Mutations in a minibinder designed against UPF0102 protein GX755_04720

Target, UPF0102 protein GX755_04720 from Bacillota: MKDKMKDKRKQTGQLGEEIALAYLLDQGYRLLTRNYQCSLGEVDLIVAKQDTLVFVEVRTRHGVRYGSPEESVSRTKRDRVRRVAQYYLKSYSNKDVPIRFDVVGIALGSQNEVVKLNHIQGAF

Starting binder, 68 residues: MLTKEERYRKEFSGVRPVVRALIGHPRLLDAFYRGLLRRFGEPVAQRILKEEHDKEVARFRAERRAAQ

Predicted structure:
């Protein structure tokens, strides 16, 4: 039972990342890296638009029972993503590039269709 | 050893959940396909993607009809 719950969360997270990427591509972002991992942590998506690097955290839920999941990224997670971003920048060609941290929140309906997508730019 | 077709069917086994999620969002679905075709642009890959798309659309329509 516990393994089934982990598998469902993993599948939901992977689905959310694909949906978020499709949304960002449609909005004119360019994909640089997905599932970037280093010793300091991980970032779901790294994209670019108009010379700005954007580090994206994707949050996915079933149902429309919203609090504001996309607005409540913990301080610990924010700090981890910021450290990962600094590590990524060590190998980036333009070290003075503007950076931004975004959240994409996705709500899925009962047939796993997207019922709401919210993109918060500069979320932290 | 897998044939090229078998490899793409395995690689694209996750496409149907995305098709279902975006079935009411055709611009996003198109963006999803453009991203995939950038990586897997061969004719055999395009054919398999279309097959997976058509299967999932048909399944979704059937489920909607059964629920009416």
């Amino acid at each position: 039972m516990k393994d089934k719950m982990k598998d469902k969360r993993k599948q939901t997270g992977q689905l959310g990342e694909e949906i978020a990427l499709a949304y960002l591509l449609d909005q004119g972002y360019r994909l640089l890296t997905r599932n970037y991992q280093c010793s300091l942590g991980e970032v779901d998506l790294i994209v670019a638009k108009q010379d700005t690097l954007v580090f994206v955290e994707v949050r996915t839920r079933h149902g429309v029972r919203y609090g504001s999941p996309e607005e409540s990224v913990s301080r610990t997670k924010r700090d981890r993503v910021r450290r990962v971003a600094q590590y990524y920048l060590k190998s980036y060609s333009n070290k003075d590039v503007p950076i931004r941290f975004d959240v994409v929140g996705i709500a899925l309906g009962s047939q796993n269709e997207v019922v709401k997508l919210n993109h918060i730019q500069g979320a932290f | 050893m897998l044939t090229k077709e078998e490899r793409y069917r395995k690689e694209f086994s996750g496409v149907r959940p995305v098709v279902r999620a975006l079935i009411g969002h055709p611009r996003l679905l198109d963006a999803f396909y453009r991203g995939l075709l950038r990586r897997f642009g061969e004719p055999v890959a395009q054919r398999i993607l279309k097959e997976e798309h058509d299967k999932e659309v048909a399944r979704f329509r059937a489920e909607r009809r059964a629920a009416q």

The site spans a helical stretch of the target from L15 to D26 and its Q111–V114 loop. The binder meets it with V18, A21 and L22 on helix 1, H25 in the following loop, and R27, L28 and A31 on helix 2. All structures are computed, and effects on binding are inferred from them without measurement. Residues belong to the binder unless assigned to the target. Each mutant is built on the current lead, initially the starting binder, and compared with it.

G41P, V44E and E52I alter loop and helix 3 positions with no stable target contact. The mutant is predicted to gain affinity and becomes the current lead. The new residues also stay off the target, so contacts do not explain the gain.

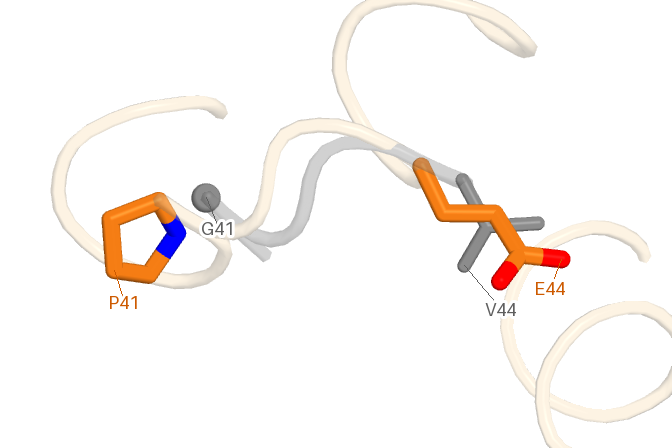
G41P and V44E, with no target residue near enough to draw; close-ups show old side chains gray, new ones orange and target residues blue. Only one of the repeated predictions is pictured each time, with dashes for its possible hydrogen bonds; a bond that most other predictions lack is treated as absent in the text.

R20L, A31S and G35F follow. R20 grazes the target loop, A31 rests against target A22 and D26, and G35 makes no steady contact. This mutant is expected to bind much less tightly. No reliable binding arrangement emerges, leaving the cause unclear.

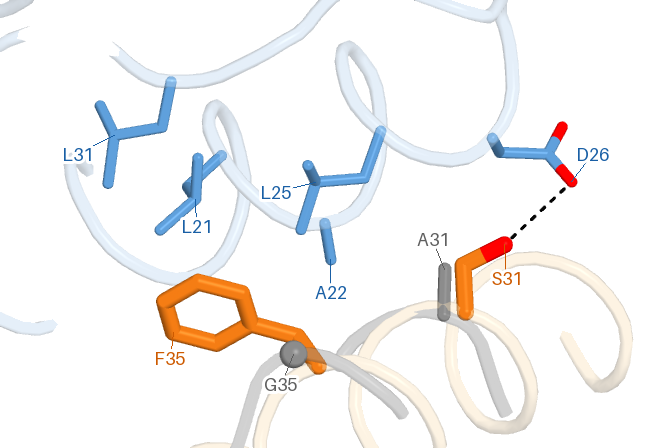
A31S and G35F with target A22, L25 and D26.

The next mutant combines L22E, L28M, F32Y and E63L. L22 contacts target I19 and L28 target Y23 and D26, while F32 and E63 only brush the target. The modelled hold is far weaker, and the binder cannot be placed with confidence. A carboxylate against the hydrocarbon of target I19 is a plausible liability.

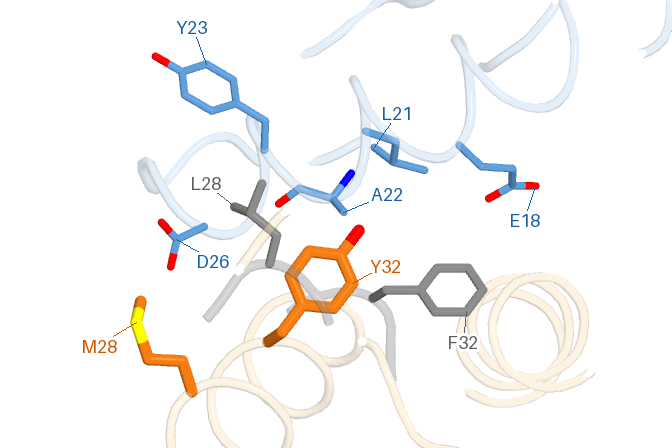
L28M and F32Y, overlaid on the earlier pose, with target E18, A22, Y23 and D26.

P17D, L36K, E42D and E63L replace residues with little or no contact: P17 grazes target L15, and E63 target Q111. The predicted outcome is a gain, and all four mutations pass into the current lead. K36 forms a salt bridge with target E18, D17 still grazes target L15, and D42 and L63 make no steady contact. The charge pair may help, although its contribution is not isolated. In this lead, F32 also lies against target E18, and R39 pairs with that glutamate despite the nearby positive charge of target R34.

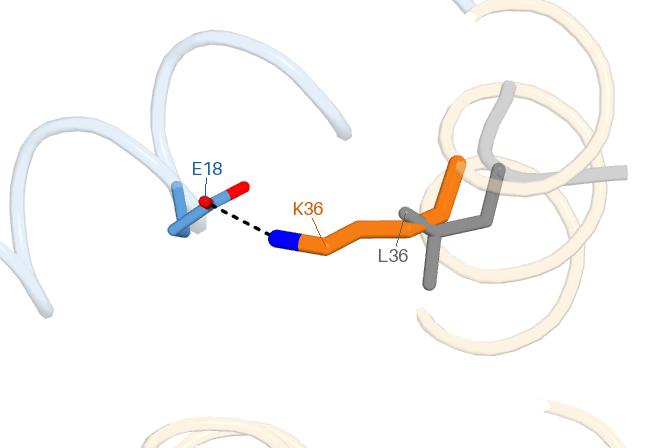
L36K with target E18.

A21L, L22M, R27Q and R39L change two residues touching target I19 and two arginines paired with target D26 and E18, respectively. The model leaves this mutant much less able to bind. L21 keeps the backbone hydrogen bond from position 21 to target V114 but now contacts target L15. M22 touches target I19 and V114, L39 reaches target L21 and L25, and Q27 disengages. The new hydrophobic contacts apparently cannot offset the lost salt bridges and the rearrangement around helix 1.

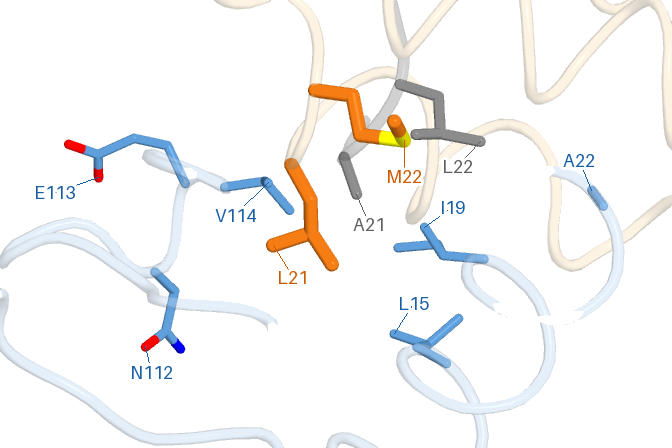
A21L and L22M with target L15, I19 and V114.

D17E, R20H, L22F and F32N alter two marginal contacts, along with L22 against target I19 and F32 against target E18. Computed binding is far weaker, with no dependable pose. The phenylalanine may fit poorly in the space that L22 fills.

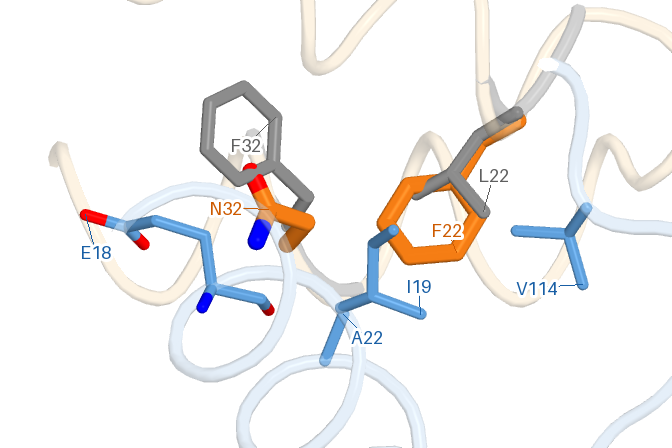
L22F and F32N, superposed on the earlier pose, with target E18, I19 and A22.

D17Y, A21V and L28Y enlarge residues facing target L15, I19 and Y23, respectively. The mutant is predicted to lose much of its affinity, and its placement is uncertain. A branched valine could crowd the close backbone approach to target V114, although either tyrosine may contribute.

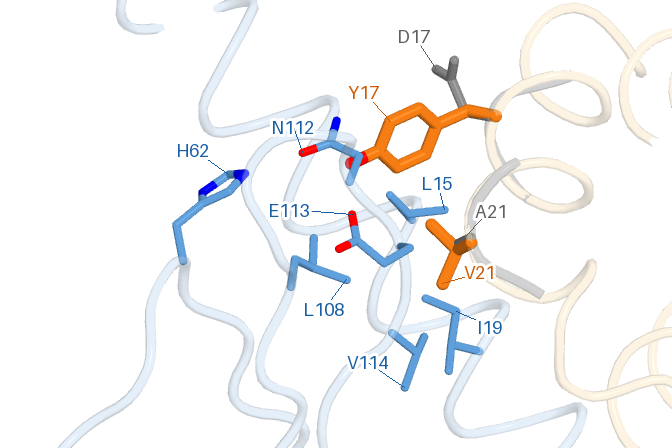
A21V and D17Y, laid onto the earlier pose, with target L15, I19 and V114.

R27K, A31K and A67R change both R27 and A31 beside target D26, plus a residue away from the interface. Binding is expected to be much less tight. K27 preserves the salt bridge and R67 stays clear, but K31 trades target A22 for target L25, and A21 loses target I19. A long side chain at 31 may prevent the helices from seating closely.

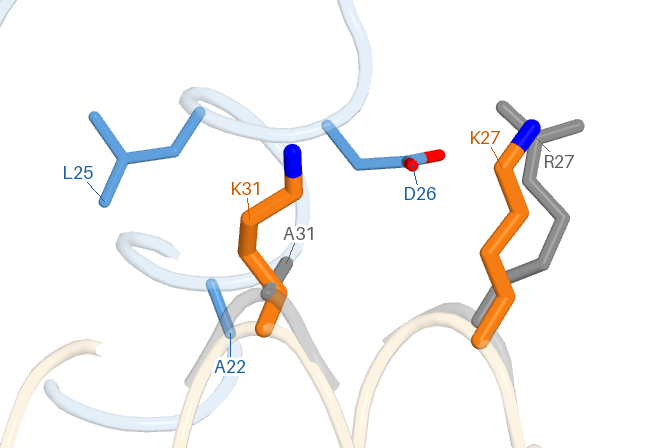
A31K and R27K with target A22, L25 and D26.

V18I, L28K and A31M alter contacts all along the target helix, from V18 at target L15 and E18 to L28 and A31 at target D26. The predicted hold is much weaker, and no convincing complex forms. Bulk at 31 may again matter, as may replacing the hydrophobic leucine beside target Y23 with a charge.

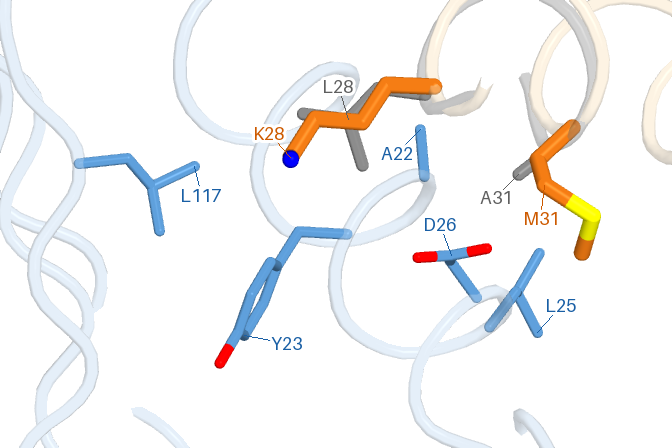
A31M and L28K with target A22, Y23 and D26.

A21S, L28Y, A31E and G35M replace three packing residues and a glycine that now grazes target L25. The computed result is a large loss, with a shifted pose. S21 gains a hydrogen bond to the backbone of target N112 but leaves target I19. Y28 keeps the leucine's partners, M35 reaches target L21 and L25, and E31 lies against target L25 and D26. Added bulk and neighboring negative charges may displace helix 2.

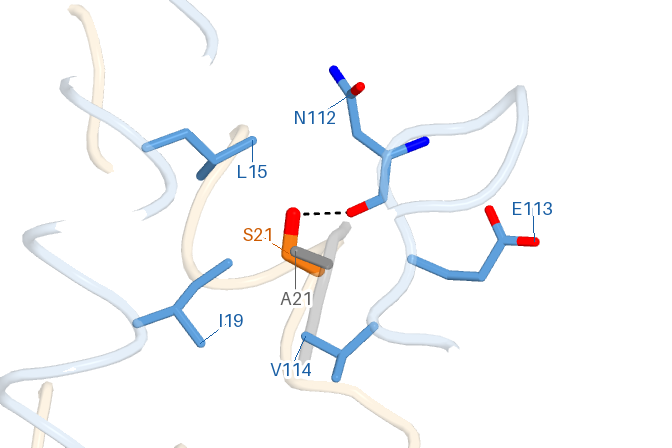
A21S with target I19, N112 and V114.

D17I, H25Y and R27N change a light contact with target L15, a histidine hydrogen-bonded to the backbone of target V114, and the partner of target D26. The mutant is predicted to be far less able to bind. I17 and Y25 lie against target L15 and V114, respectively, but the hydrogen bond disappears and N27 hardly reaches target D26. Losing the salt bridge is one likely cost.

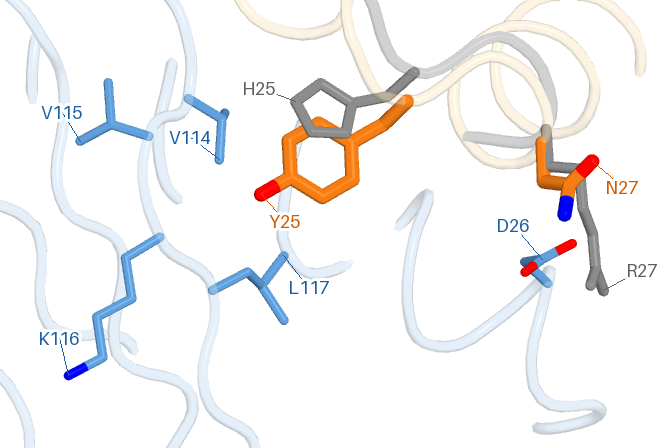
H25Y and R27N with target D26 and V114.

H25F, R27K, K36R and R39K alter the same histidine and all three residues paired with target D26 or E18. Modelled binding is much weaker. F25 touches target V114 without a hydrogen bond, K27 and K39 disengage, and R36 pairs with target E18 close to target R34. A21 also loses target I19. Conserving charge does not seem to guarantee the reach and geometry that pairing needs.

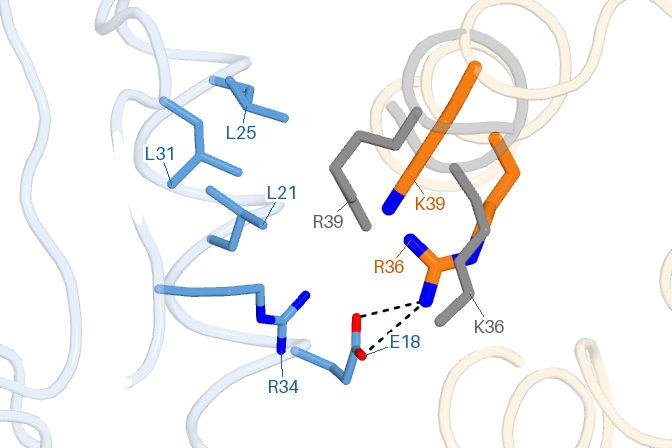
R39K and K36R with target E18 and R34.

A21F, G35A and K36F replace the alanine at target I19, the glycine near target L25 and the lysine paired with target E18. Predicted affinity falls sharply, and the model finds no trustworthy pose. An aromatic ring at 21 may be too large where the two backbones meet.

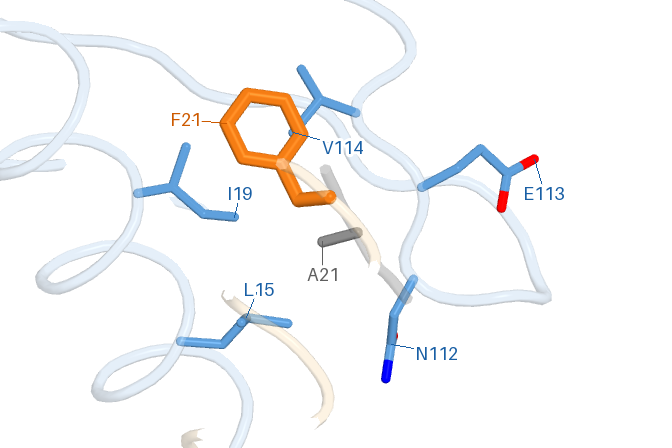
A21F with target L15, I19 and V114.

F32H, K36A and F40N change two residues contacting target E18 and one with no steady contact. The mutant is expected to bind about as tightly as the current lead, which is retained. H32 only brushes target E18 and A22, while A36 and N40 stay off the target. The K36 salt bridge thus appears dispensable here, perhaps because R39 is still available, which cautions against crediting it with the earlier gain.

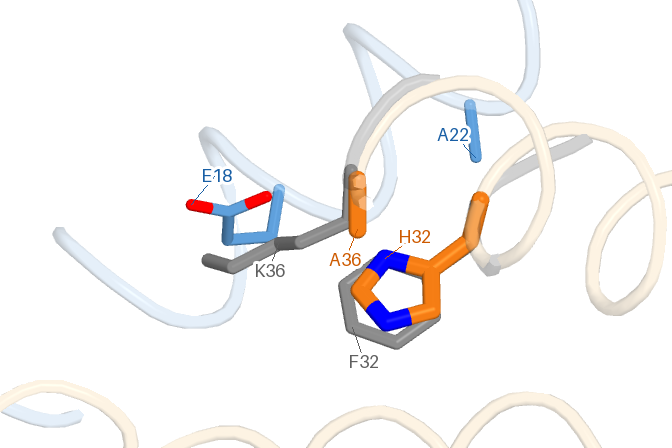
F32H and K36A with target E18 and A22.

R27K, A31R, F32Y and R39Q alter residues at target D26 (R27 and A31) and target E18 (F32 and R39). The computed hold is far weaker. K27 and Y32 keep the old contacts and R31 additionally reaches target L25, but neither Q39 nor K36 pairs with target E18, and A21 loses target I19. Crowding at 31 and the lost charge pairs could both contribute.

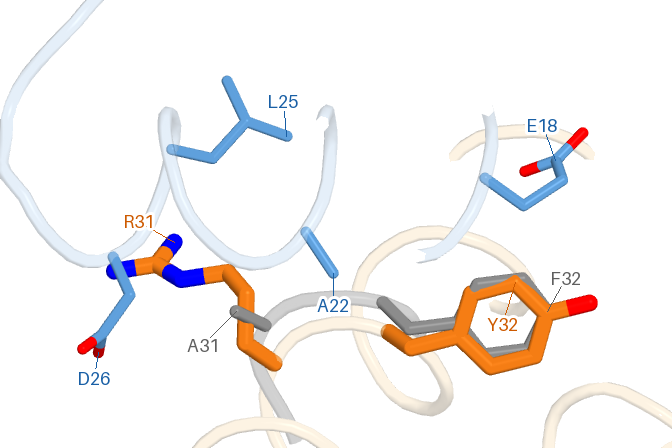
A31R and F32Y with target E18, A22, L25 and D26.

H25E, L37E and K50R replace the histidine at target V114 and two residues outside the interface. The prediction is essentially a wash, and the current lead stands. None of the new residues makes steady contact. The histidine's hydrogen bond therefore seems optional, and its loss alone is unlikely to explain the mutants containing H25Y and H25F.

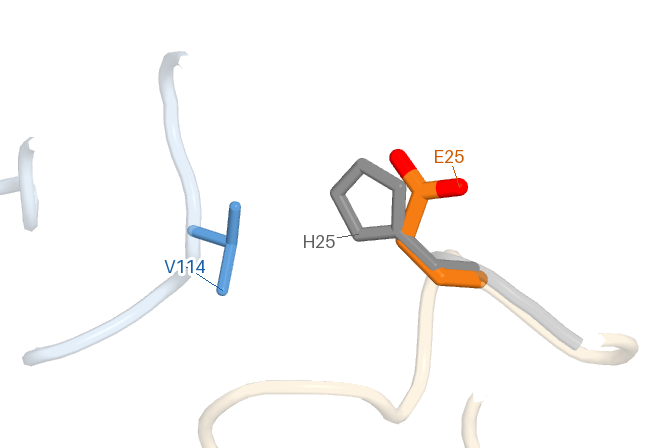
H25E with target V114.

R27Q, A31G, K36E and R39I change all three salt-bridging residues and the alanine against target A22. The mutant is expected to be much less able to bind, and no credible pose results. Helix 2 probably loses its electrostatic attraction to the site, while E36 may repel target E18.

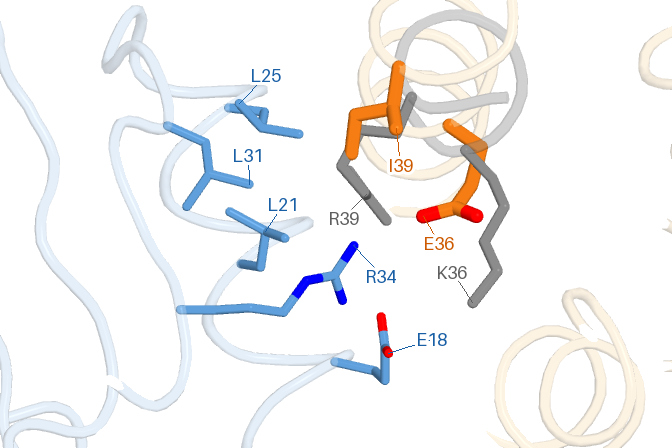
R39I and K36E with target E18 and R34.

V18T, H25N and Y33V alter the valine against target L15 and E18, the histidine at target V114 and a tyrosine with no steady contact. Predicted binding is weaker, though less drastically than in the other losses. T18 keeps only target L15, and N25 and V33 make no stable contact. A21 loses target I19, and L28 loses target D26. Since the histidine's contacts can be spared, the polar threonine or an indirect effect of Y33V may be responsible.

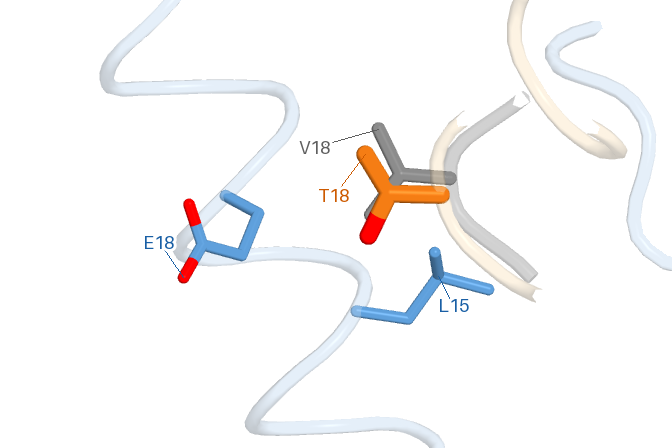
V18T with target L15 and E18.

R20D, A21G and K36F change residues at target Q111–E113, I19 and E18, respectively. The mutant is predicted to lose affinity heavily. G21 retains the backbone bond to target V114 but no longer touches target I19, while D20 grazes target E113 and F36 target E18. The missing methyl group and repulsion between D20 and target E113 are both plausible causes.

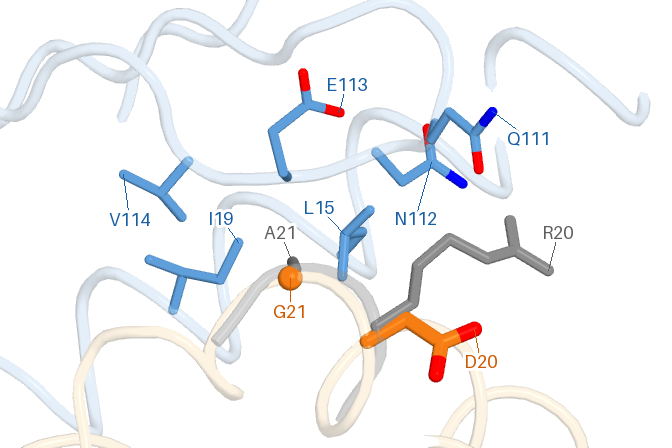
A21G and R20D with target I19, E113 and V114.

The best design carries P17D, L36K, G41P, E42D, V44E, E52I and E63L. It has a confidently modelled interface and is predicted to bind far better than the starting binder.

Final binder: MLTKEERYRKEFSGVRDVVRALIGHPRLLDAFYRGKLRRFPDPEAQRILKEIHDKEVARFRALRRAAQ

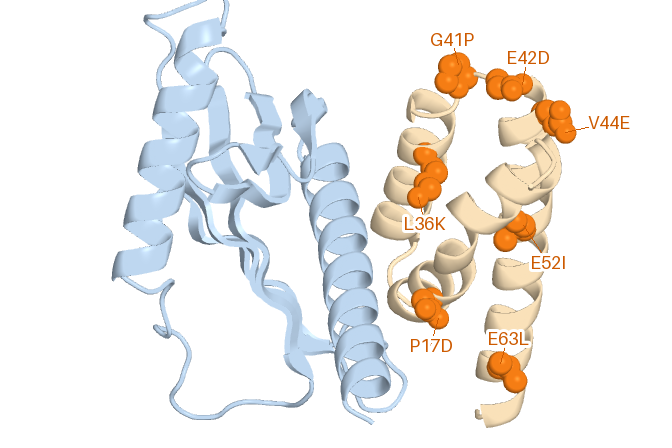
The final complex, with the target pale blue, the binder pale orange and side chains differing from the start as orange spheres.

The predictions favor a close, largely hydrophobic fit along the target helix: V18 against target L15 and E18, L22 against target I19, and L28 against target Y23 and D26. They favor alanine at 21, which touches target I19 while its backbone bonds to target V114, and at 31, against target A22 and D26. Arginines at 27 and 39 suit target D26 and E18, respectively, whereas the contacts of H25, F32 and K36 appear more negotiable. The models argue against enlarging or removing either alanine's side chain, putting polar or aromatic residues at the valine and leucine positions, and giving up either arginine. Because every mutant combines several mutations, these preferences are inferred from recurring patterns and remain untested individually.